# Changes to a nanobody against a Collinsella RelE/ParE family toxin

The target is a type II toxin-antitoxin system RelE/ParE family toxin from Collinsella, or possibly one domain of it.

Target sequence: MTYRIRVVPALTERLGEITTYIRDDLGLPKSASMLYDDLEAKFAVIEEFPRAYMVDKDASRAIGEEIRGVSIRSFKLLYWIDDAEQTVLAFAILFRGEDPKALSKNTFLL

Starting nanobody, numbered sequentially along the chain: QVQLQESGGGLVQPGGSLRLSCAASGTSSNIVNYGWYRQAPGKERELVASILRRSVISYAESVEGRFTISRDNVKNTLYLQMNSLKPEDTAMYYCRDLVEGSWGQGTQVTVSS

Modelled complex:
Amino acid sequence: MTYRIRVVPALTERLGEITTYIRDDLGLPKSASMLYDDLEAKFAVIEEFPRAYMVDKDASRAIGEEIRGVSIRSFKLLYWIDDAEQTVLAFAILFRGEDPKALSKNTFLL
Amino acid sequence: QVQLQESGGGLVQPGGSLRLSCAASGTSSNIVNYGWYRQAPGKERELVASILRRSVISYAESVEGRFTISRDNVKNTLYLQMNSLKPEDTAMYYCRDLVEGSWGQGTQVTVSS
Repeated sequence: MTYRIRVVPALTERLGEITTYIRDDLGLPKSASMLYDDLEAKFAVIEEFPRAYMVDKDASRAIGEEIRGVSIRSFKLLYWIDDAEQTVLAFAILFRGEDPKALSKNTFLL
Repeated sequence: QVQLQESGGGLVQPGGSLRLSCAASGTSSNIVNYGWYRQAPGKERELVASILRRSVISYAESVEGRFTISRDNVKNTLYLQMNSLKPEDTAMYYCRDLVEGSWGQGTQVTVSS
């Protein structure tokens, strides 16, 4: 059974910030485009197998819900599974080493 | 580099509908990772809706259920169907290429009696 992927606006804004940095500050427009390609590939797996990727213990503790994470290049995408609606909510992307507790405060309005 | 041209704005009564279009040119790429933003006078631009390659869609809470983002890759055009319009939807609406960061010129939507 396929789950529907939803993306919160804050994640879209964060992706825009990341791609602007990669494209403009680092001068790597191909790498910025490939980030979106890699994200879409992970969404394809999550749609079919929402529990394919590991539970993120730190994010789960910070938010108080079971949060899963998947690596995308040097970032981690965080998502939550709503089985009742058969929907996955992607809500944050963290740079490696970023504290999920700080980011959770900004995305509390899931 | 891509050039974006919005159209379809106008004056409409509360409860009315409009469909915005954003035509992309200057590239061979299909409309893939795009968004609609809006800016009311004295406010910052805010994301209204976005659509990614696999039709992964996001909506601002204030428009969910009323607005629908879509695309036509044959015409290389992004759409925003806006239903049940309210005065607070009054703004300049912009389309944006989320990967390249390019913006259109904007189209005005005004919801008033």

All structures and binding outcomes here are computed predictions, and none comes from an assay.

## Variant 1: L98Q

Binder L98 lies in CDR3 and has no assignable contacts, since the starting design cannot be placed reliably on the target. Where does L98Q stand in predicted binding relative to this parent sequence?

Result: Behind it. The placement remains uncertain, so contacts cannot explain the loss, and L98 stays.

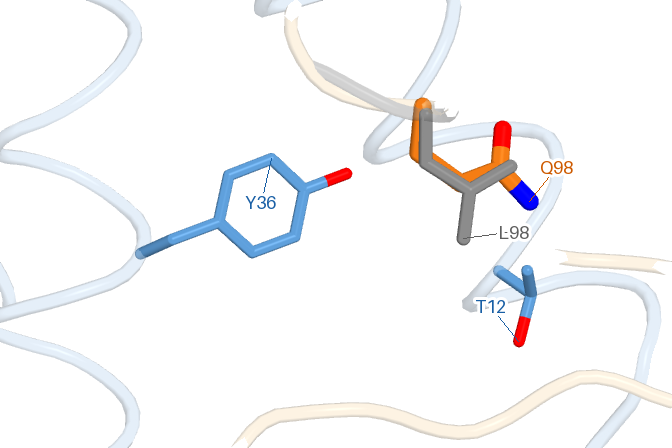
Binder change L98Q near target T12 and Y36, with the old side chain gray, the new one orange and target residues blue. These views use one predicted model apiece and draw its polar contacts as dashes; the discussion ignores those that don't recur across predictions.

## Variant 2: R53G

Binder R53, in CDR2, likewise has no known partner. Does R53G make the nanobody a better predicted binder?

Result: Yes, it does, and this becomes the parent sequence. The nanobody now has a credible pose, with G53 just brushing target E40. Removing a long side chain, or freeing the backbone, may let CDR2 settle against the target.

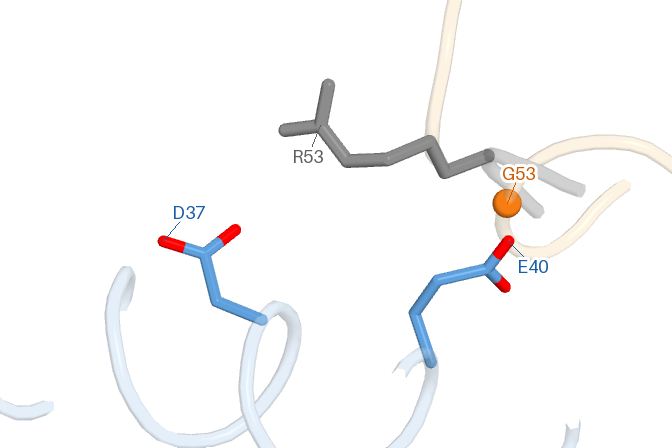
Binder change R53G near target D37 and E40.

## Variant 3: E100R

Binder E100, in CDR3, hydrogen-bonds through its backbone to target R23. Is E100R a gain or a loss for predicted binding?

Result: Seemingly neither, so the parent sequence stands. R100 makes the same backbone bond, which probably explains why reversing the side chain's charge matters so little.

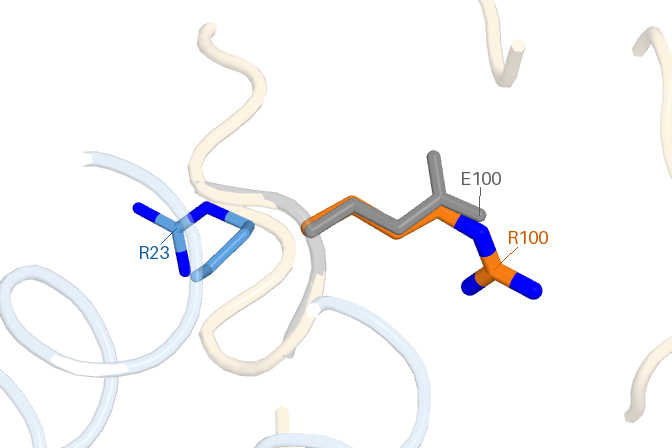
Binder change E100R near target R23.

## Variant 4: S58I

Binder S58, in CDR2, rests against V7 on a target strand and hydrogen-bonds to its backbone. How does S58I compare with the parent sequence in modelled binding?

Result: It falls far behind and is dropped. The nanobody can no longer be placed reliably. Isoleucine is branched and bulkier than serine, and may not fit so close to the strand.

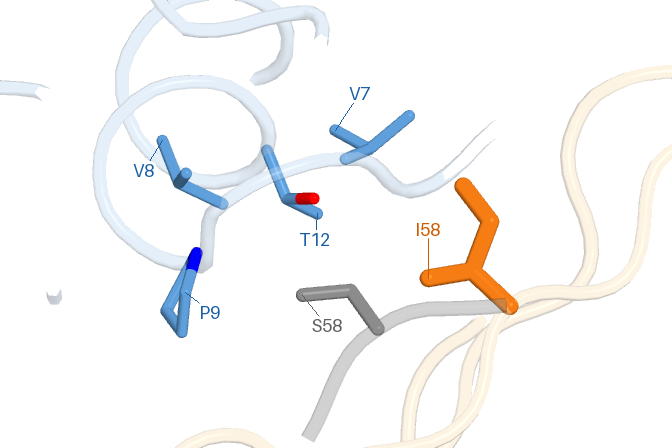
Binder change S58I near target V7, V8, P9 and T12.

## Variant 5: G101F

Binder G101, in CDR3, only grazes target R23. Is G101F expected to improve binding?

Result: No, it is predicted to weaken it, and G101 stays. F101 lies against target G16 and E17, and the pose shifts. Binder I31 and N33 engage target Y36, and binder Y37 hydrogen-bonds to target E13. However, binder S50, S55 and V56 lose their contacts with target T12, E47 and I5, respectively. Accommodating the ring seems to pull CDR2 away from more useful contacts.

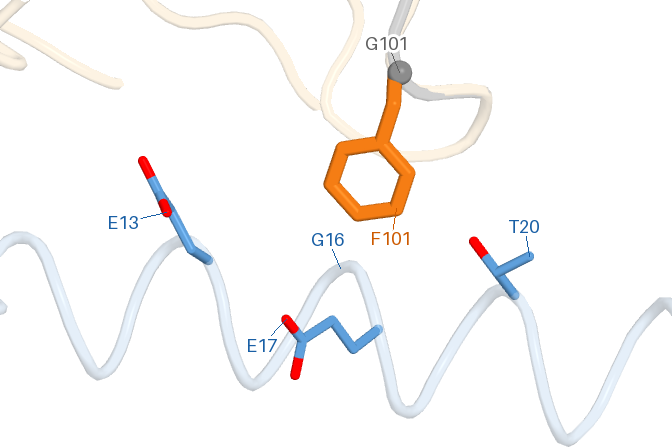
Binder change G101F near target E13, G16, E17 and T20, with the old binder laid onto the new pose.

## Variant 6: R96Y

Binder R96, in CDR3, holds its positive charge near that of target R23. Does R96Y bring a gain or a loss in computed binding?

Result: Seemingly a gain, and it joins the parent sequence. Y96 makes only light contact with target T20 and R23, while binder S50 gains packing against target T12. The benefit probably owes more to relieving repulsion than to the ring's own contacts.

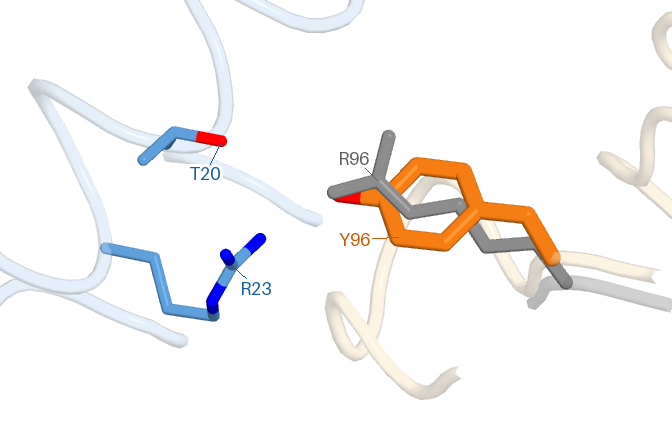
Binder change R96Y near target T20 and R23.

## Variant 7: L98A

In the present pose, binder L98 sits against target T12 and Y36. Where does L98A stand relative to the parent sequence in predicted binding?

Result: Behind it, so leucine remains. A98 still reaches target Y36 and makes a backbone hydrogen bond to target R23, but no longer meets T12. Binder S50 also loses T12, and binder L47 loses target E13. The smaller side chain seems to loosen a whole patch along this helix.

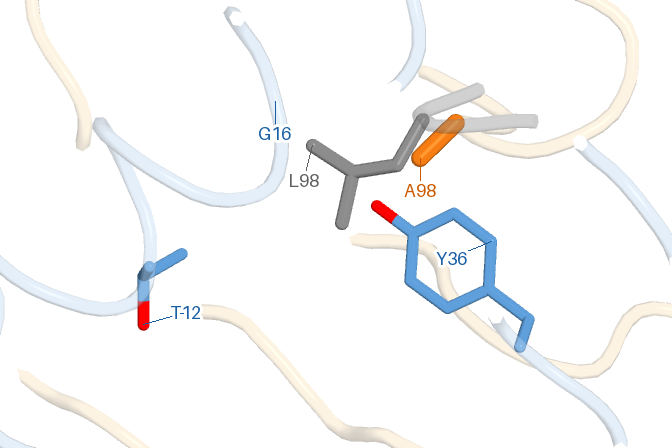
Binder change L98A near target T12, G16 and Y36.

## Variant 8: G101R

Binder G101 still has only its faint contact with target R23. Does G101R make a better predicted binder?

Result: No, a far worse one, and it is discarded. No dependable pose emerges. As with phenylalanine, there may be too little room for a large side chain, and a positive charge near target R23 could add to the cost.

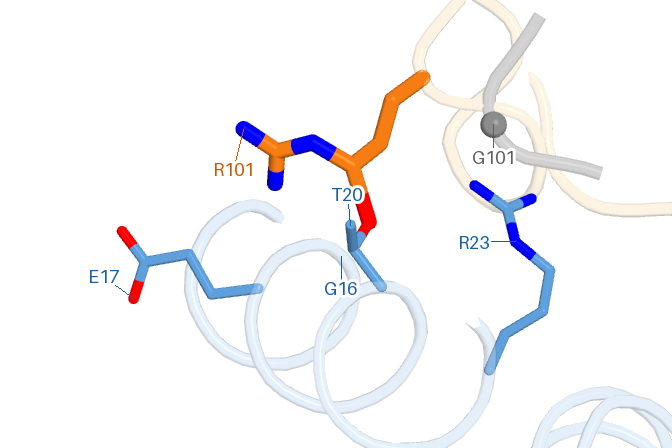
Binder change G101R near target G16, E17, T20 and R23.

## Variant 9: R54H

Binder R54, in CDR2, hydrogen-bonds through its backbone to target E40. Is R54H a gain or a loss for modelled binding?

Result: Seemingly a wash, and R54 stays. H54 keeps the backbone bond and adds a side-chain hydrogen bond to target E40. Histidine and arginine can both donate hydrogen bonds to a carboxylate, which may make them comparable here.

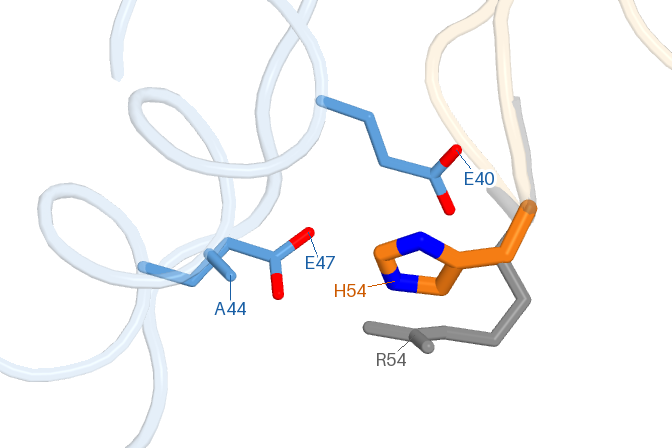
Binder change R54H near target E40, A44 and E47.

## Variant 10: N33S+E100R

Binder N33, in CDR1, lies against target Y36, and binder E100 has its backbone bond to target R23. Where does N33S+E100R stand against the parent sequence in predicted binding?

Result: Ahead of it, and both changes are carried forward. Binder S33 still meets target Y36, while R100 only skims target R23. Binder I57 gains a backbone-to-backbone hydrogen bond with target V7, and binder L98 loses target Y36. Better pairing with the strand may explain the gain. E100R alone is neutral in an earlier parent sequence, but N33S is not tested alone, so the credit belongs to the pair.

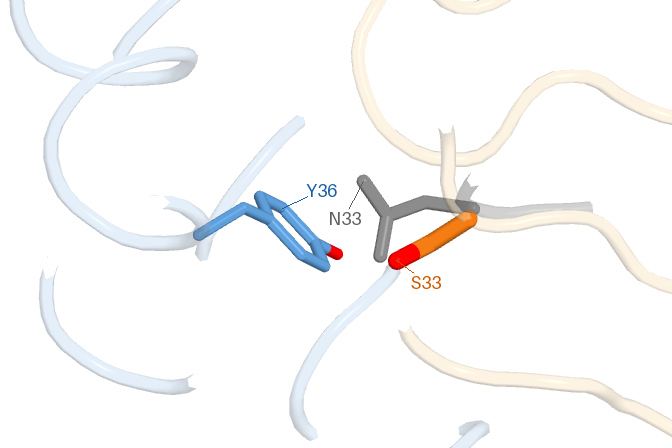
Binder change N33S near target Y36.

## Variant 11: R54D

Binder R54 now forms a salt bridge with target E40. Is R54D predicted to bind better?

Result: No, worse, so arginine is retained. D54 makes no lasting contact with the target. Aspartate has neither the positive charge of arginine nor the donor group of histidine, and target E40 probably repels it.

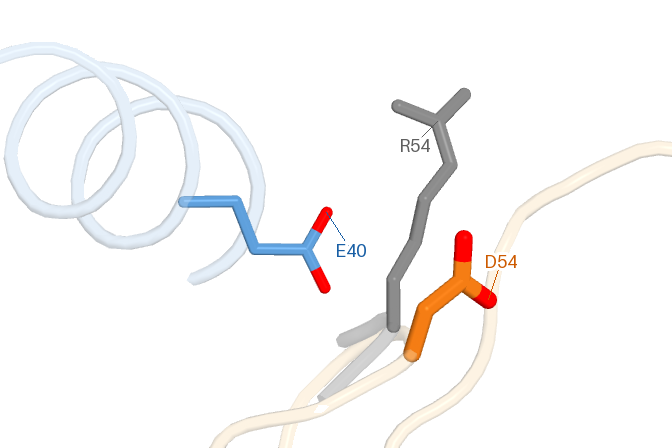
Binder change R54D near target E40.

## Variant 12: S55D

Binder S55, in CDR2, lightly touches target I5 and E47. Does S55D amount to a gain or a loss in expected binding?

Result: Apparently neither, and S55 stays. D55 puts a negative charge near target E47, while binder L98 regains contact with target Y36. These effects may cancel, or the repulsion may simply be weak.

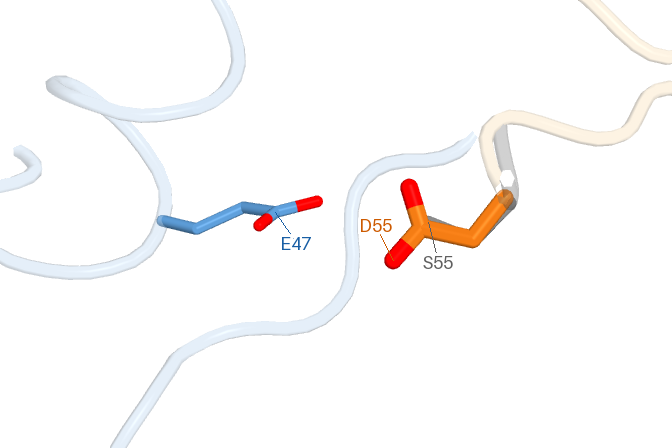
Binder change S55D near target E47.

## Variant 13: R100I

Binder R100 is only marginally in contact with target R23. How does R100I compare with the parent sequence in predicted binding?

Result: It is level, and is not adopted. I100 makes a backbone hydrogen bond to target R23, while binder L98 loses target T12. Acidic, basic and hydrophobic residues all fare similarly at position 100, suggesting that its side chain contributes little.

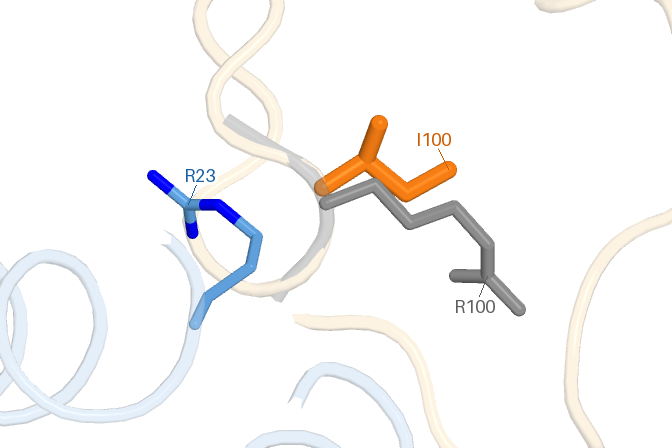
Binder change R100I near target R23.

## Variant 14: S58P

Binder S58 still lies against target V7 and hydrogen-bonds to its backbone. Does S58P make a better binder in the prediction?

Result: No, a much worse one, and it is dropped. The pose becomes unreliable. Proline's rigid ring may crowd the target strand or distort the neighbouring backbone, where binder I57 pairs with target V7.

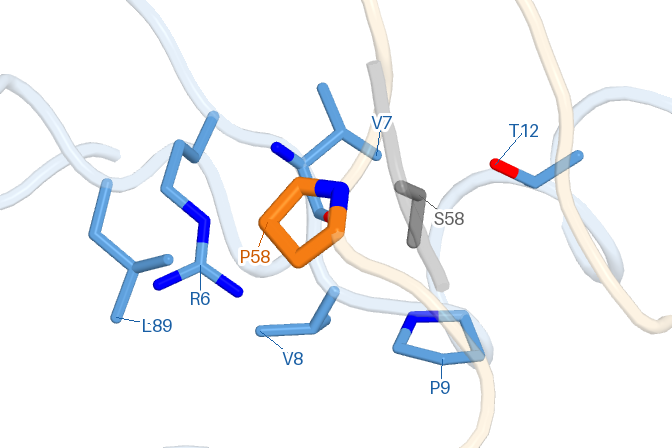
Binder change S58P near target R6, V7, V8, P9, T12 and L89, with the variant laid onto the earlier design's pose.

## Variant 15: L98S+G101S

Binder L98 contacts target T12, and binder G101 grazes target R23. Is L98S+G101S a gain or a loss for predicted binding?

Result: Seemingly a large loss, and neither change is kept. The nanobody has no trustworthy placement. Losing leucine's hydrophobic bulk and giving up glycine's flexibility could each unsettle CDR3, but this variant cannot separate them.

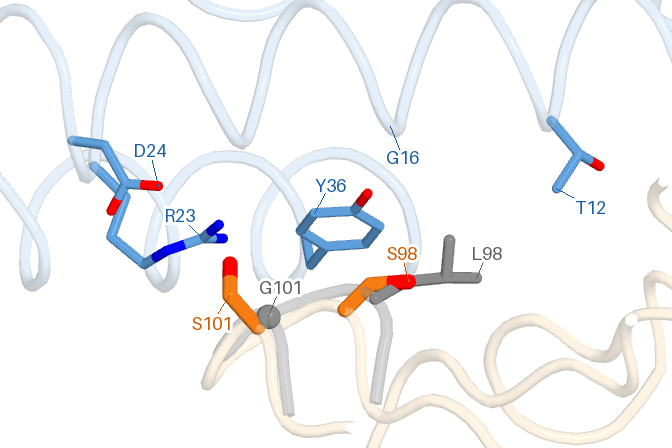
Binder changes L98S+G101S near target T12, G16, R23, D24 and Y36, with the variant laid onto the earlier design's pose.

## Variant 16: R54L+S55A

Binder R54 has its salt bridge to target E40, and binder S55 brushes target I5 and E47. Where does R54L+S55A stand relative to the parent sequence in computed binding?

Result: Far behind, so both original residues stay. No reliable pose is found. The pair removes two polar side chains facing target glutamates, plausibly leaving those charges without partners. How much each change costs is unknown.

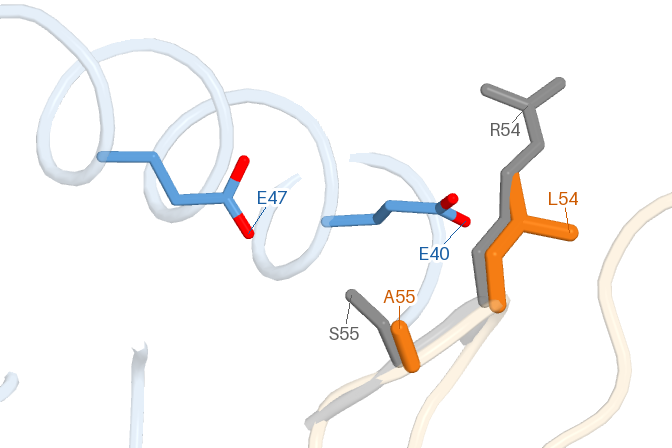
Binder changes R54L+S55A near target E40 and E47.

## Variant 17: L98F+V99L

Binder L98 rests on target T12. Its CDR3 neighbour V99 sits against target S33 and Y36 and makes a backbone hydrogen bond to target R23. Does L98F+V99L improve predicted binding?

Result: No, it is far worse, and the pair is discarded. F98 contacts target T12 and G16. L99 keeps the bond to target R23 and the contact with target S33, but trades target Y36 for A32. Binder R54 gains a backbone bond to target E40, while binder I57 loses its pairing with target V7. Together the larger residues may push the nanobody off the strand, though the contacts do not fully explain so large a loss.

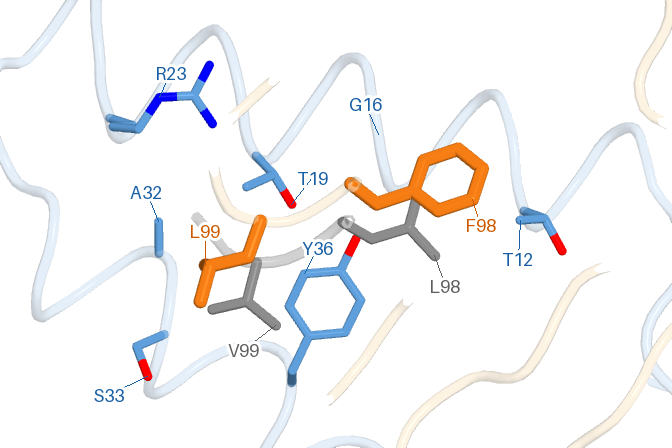
Binder changes L98F+V99L near target T12, G16, T19, R23, A32, S33 and Y36.

## Variant 18: S58G

Binder S58 retains its packing and hydrogen bond with target V7. Is S58G a gain or a loss for modelled binding?

Result: Seemingly a gain, and it enters the parent sequence. G58 hardly contacts target V7, and binder L98 loses target T12. In exchange, binder I57 gains a backbone hydrogen bond to target R6, and binder L52 reaches target L15. Together with the isoleucine and proline results, this suggests that space at position 58 matters more than serine's hydrogen bond, letting CDR2 fit more closely.

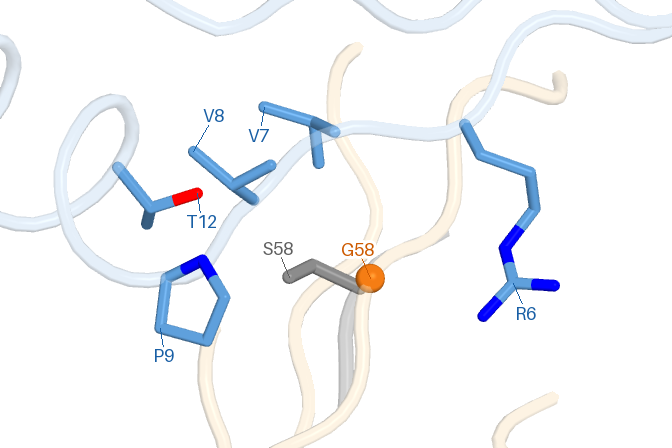
Binder change S58G near target R6, V7, V8, P9 and T12.

## Variant 19: L98Y

Binder L98 now engages the target through a backbone hydrogen bond to R23. Where does L98Y stand relative to the parent sequence in predicted binding?

Result: Level with it, so L98 stays. Y98 keeps the bond and lies against target T12, G16 and Y36, while binder S50 loses its packing with target T12. The ring's added contacts may be offset by that loss. An aromatic residue can fit here, so ring size alone is unlikely to explain the L98F+V99L result.

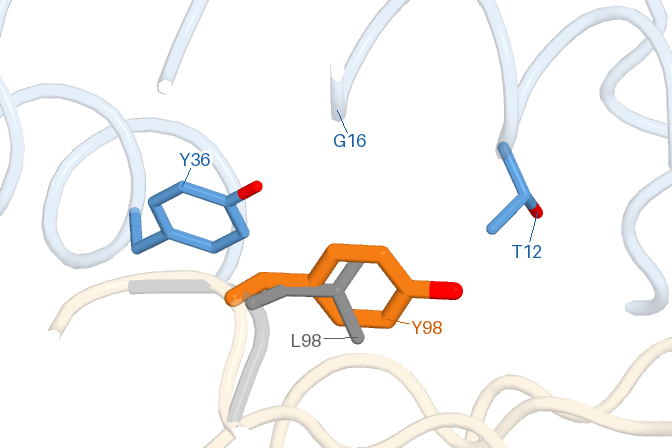
Binder change L98Y near target T12, G16 and Y36.

## The overall best design

The best design is variant 18, carrying N33S+R53G+S58G+R96Y+E100R. It has a confidently modelled interface and is predicted to bind far better than the starting nanobody.

Final sequence: QVQLQESGGGLVQPGGSLRLSCAASGTSSNIVSYGWYRQAPGKERELVASILGRSVIGYAESVEGRFTISRDNVKNTLYLQMNSLKPEDTAMYYCYDLVRGSWGQGTQVTVSS

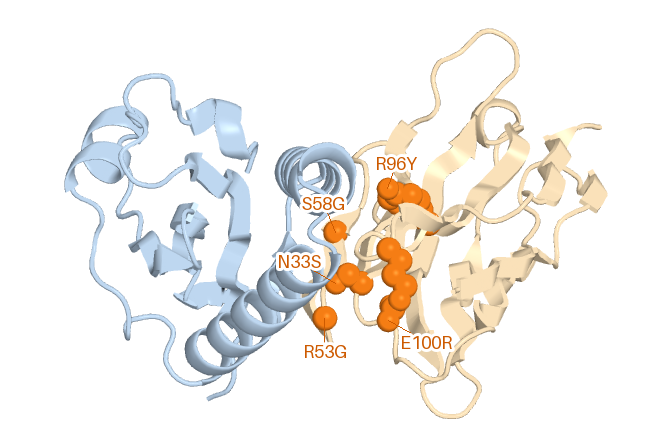
The whole final complex, with the target pale blue, the binder pale orange and side chains that differ from the start as orange spheres.

## What this target wants from a binder

The predictions favor a CDR2 that fits closely along the target strand from I5 to V7. Binder I57 makes backbone hydrogen bonds with target R6 and V7, while hydrophobic binder L52 and V56 together cover target I5, V7, L15 and F43. Binder Y59 lies against target R6, which also forms a salt bridge with framework E64. Glycine is favored at binder positions 53 and 58, and isoleucine or proline at 58 is best avoided.

On the target helices, binder L47 covers target P9, T12 and E13, and binder S50 hydrogen-bonds to target T12. Target E40 favors a donor such as arginine or histidine at binder position 54, rather than aspartate. Binder S55 hydrogen-bonds to target E47, although aspartate there is tolerated in an earlier parent sequence.

CDR3 holds target R23 through the backbones of binder residues 98 and 99. Binder V99 also rests against target S33 and Y36, and binder S33 meets target Y36. The predictions favor leucine or tyrosine at binder position 98, uncharged tyrosine over arginine at 96, and glycine at 101, while position 100 accepts varied chemistry. They disfavor alanine or glutamine at 98, large side chains at 101, and the pairs L98S+G101S, R54L+S55A and L98F+V99L.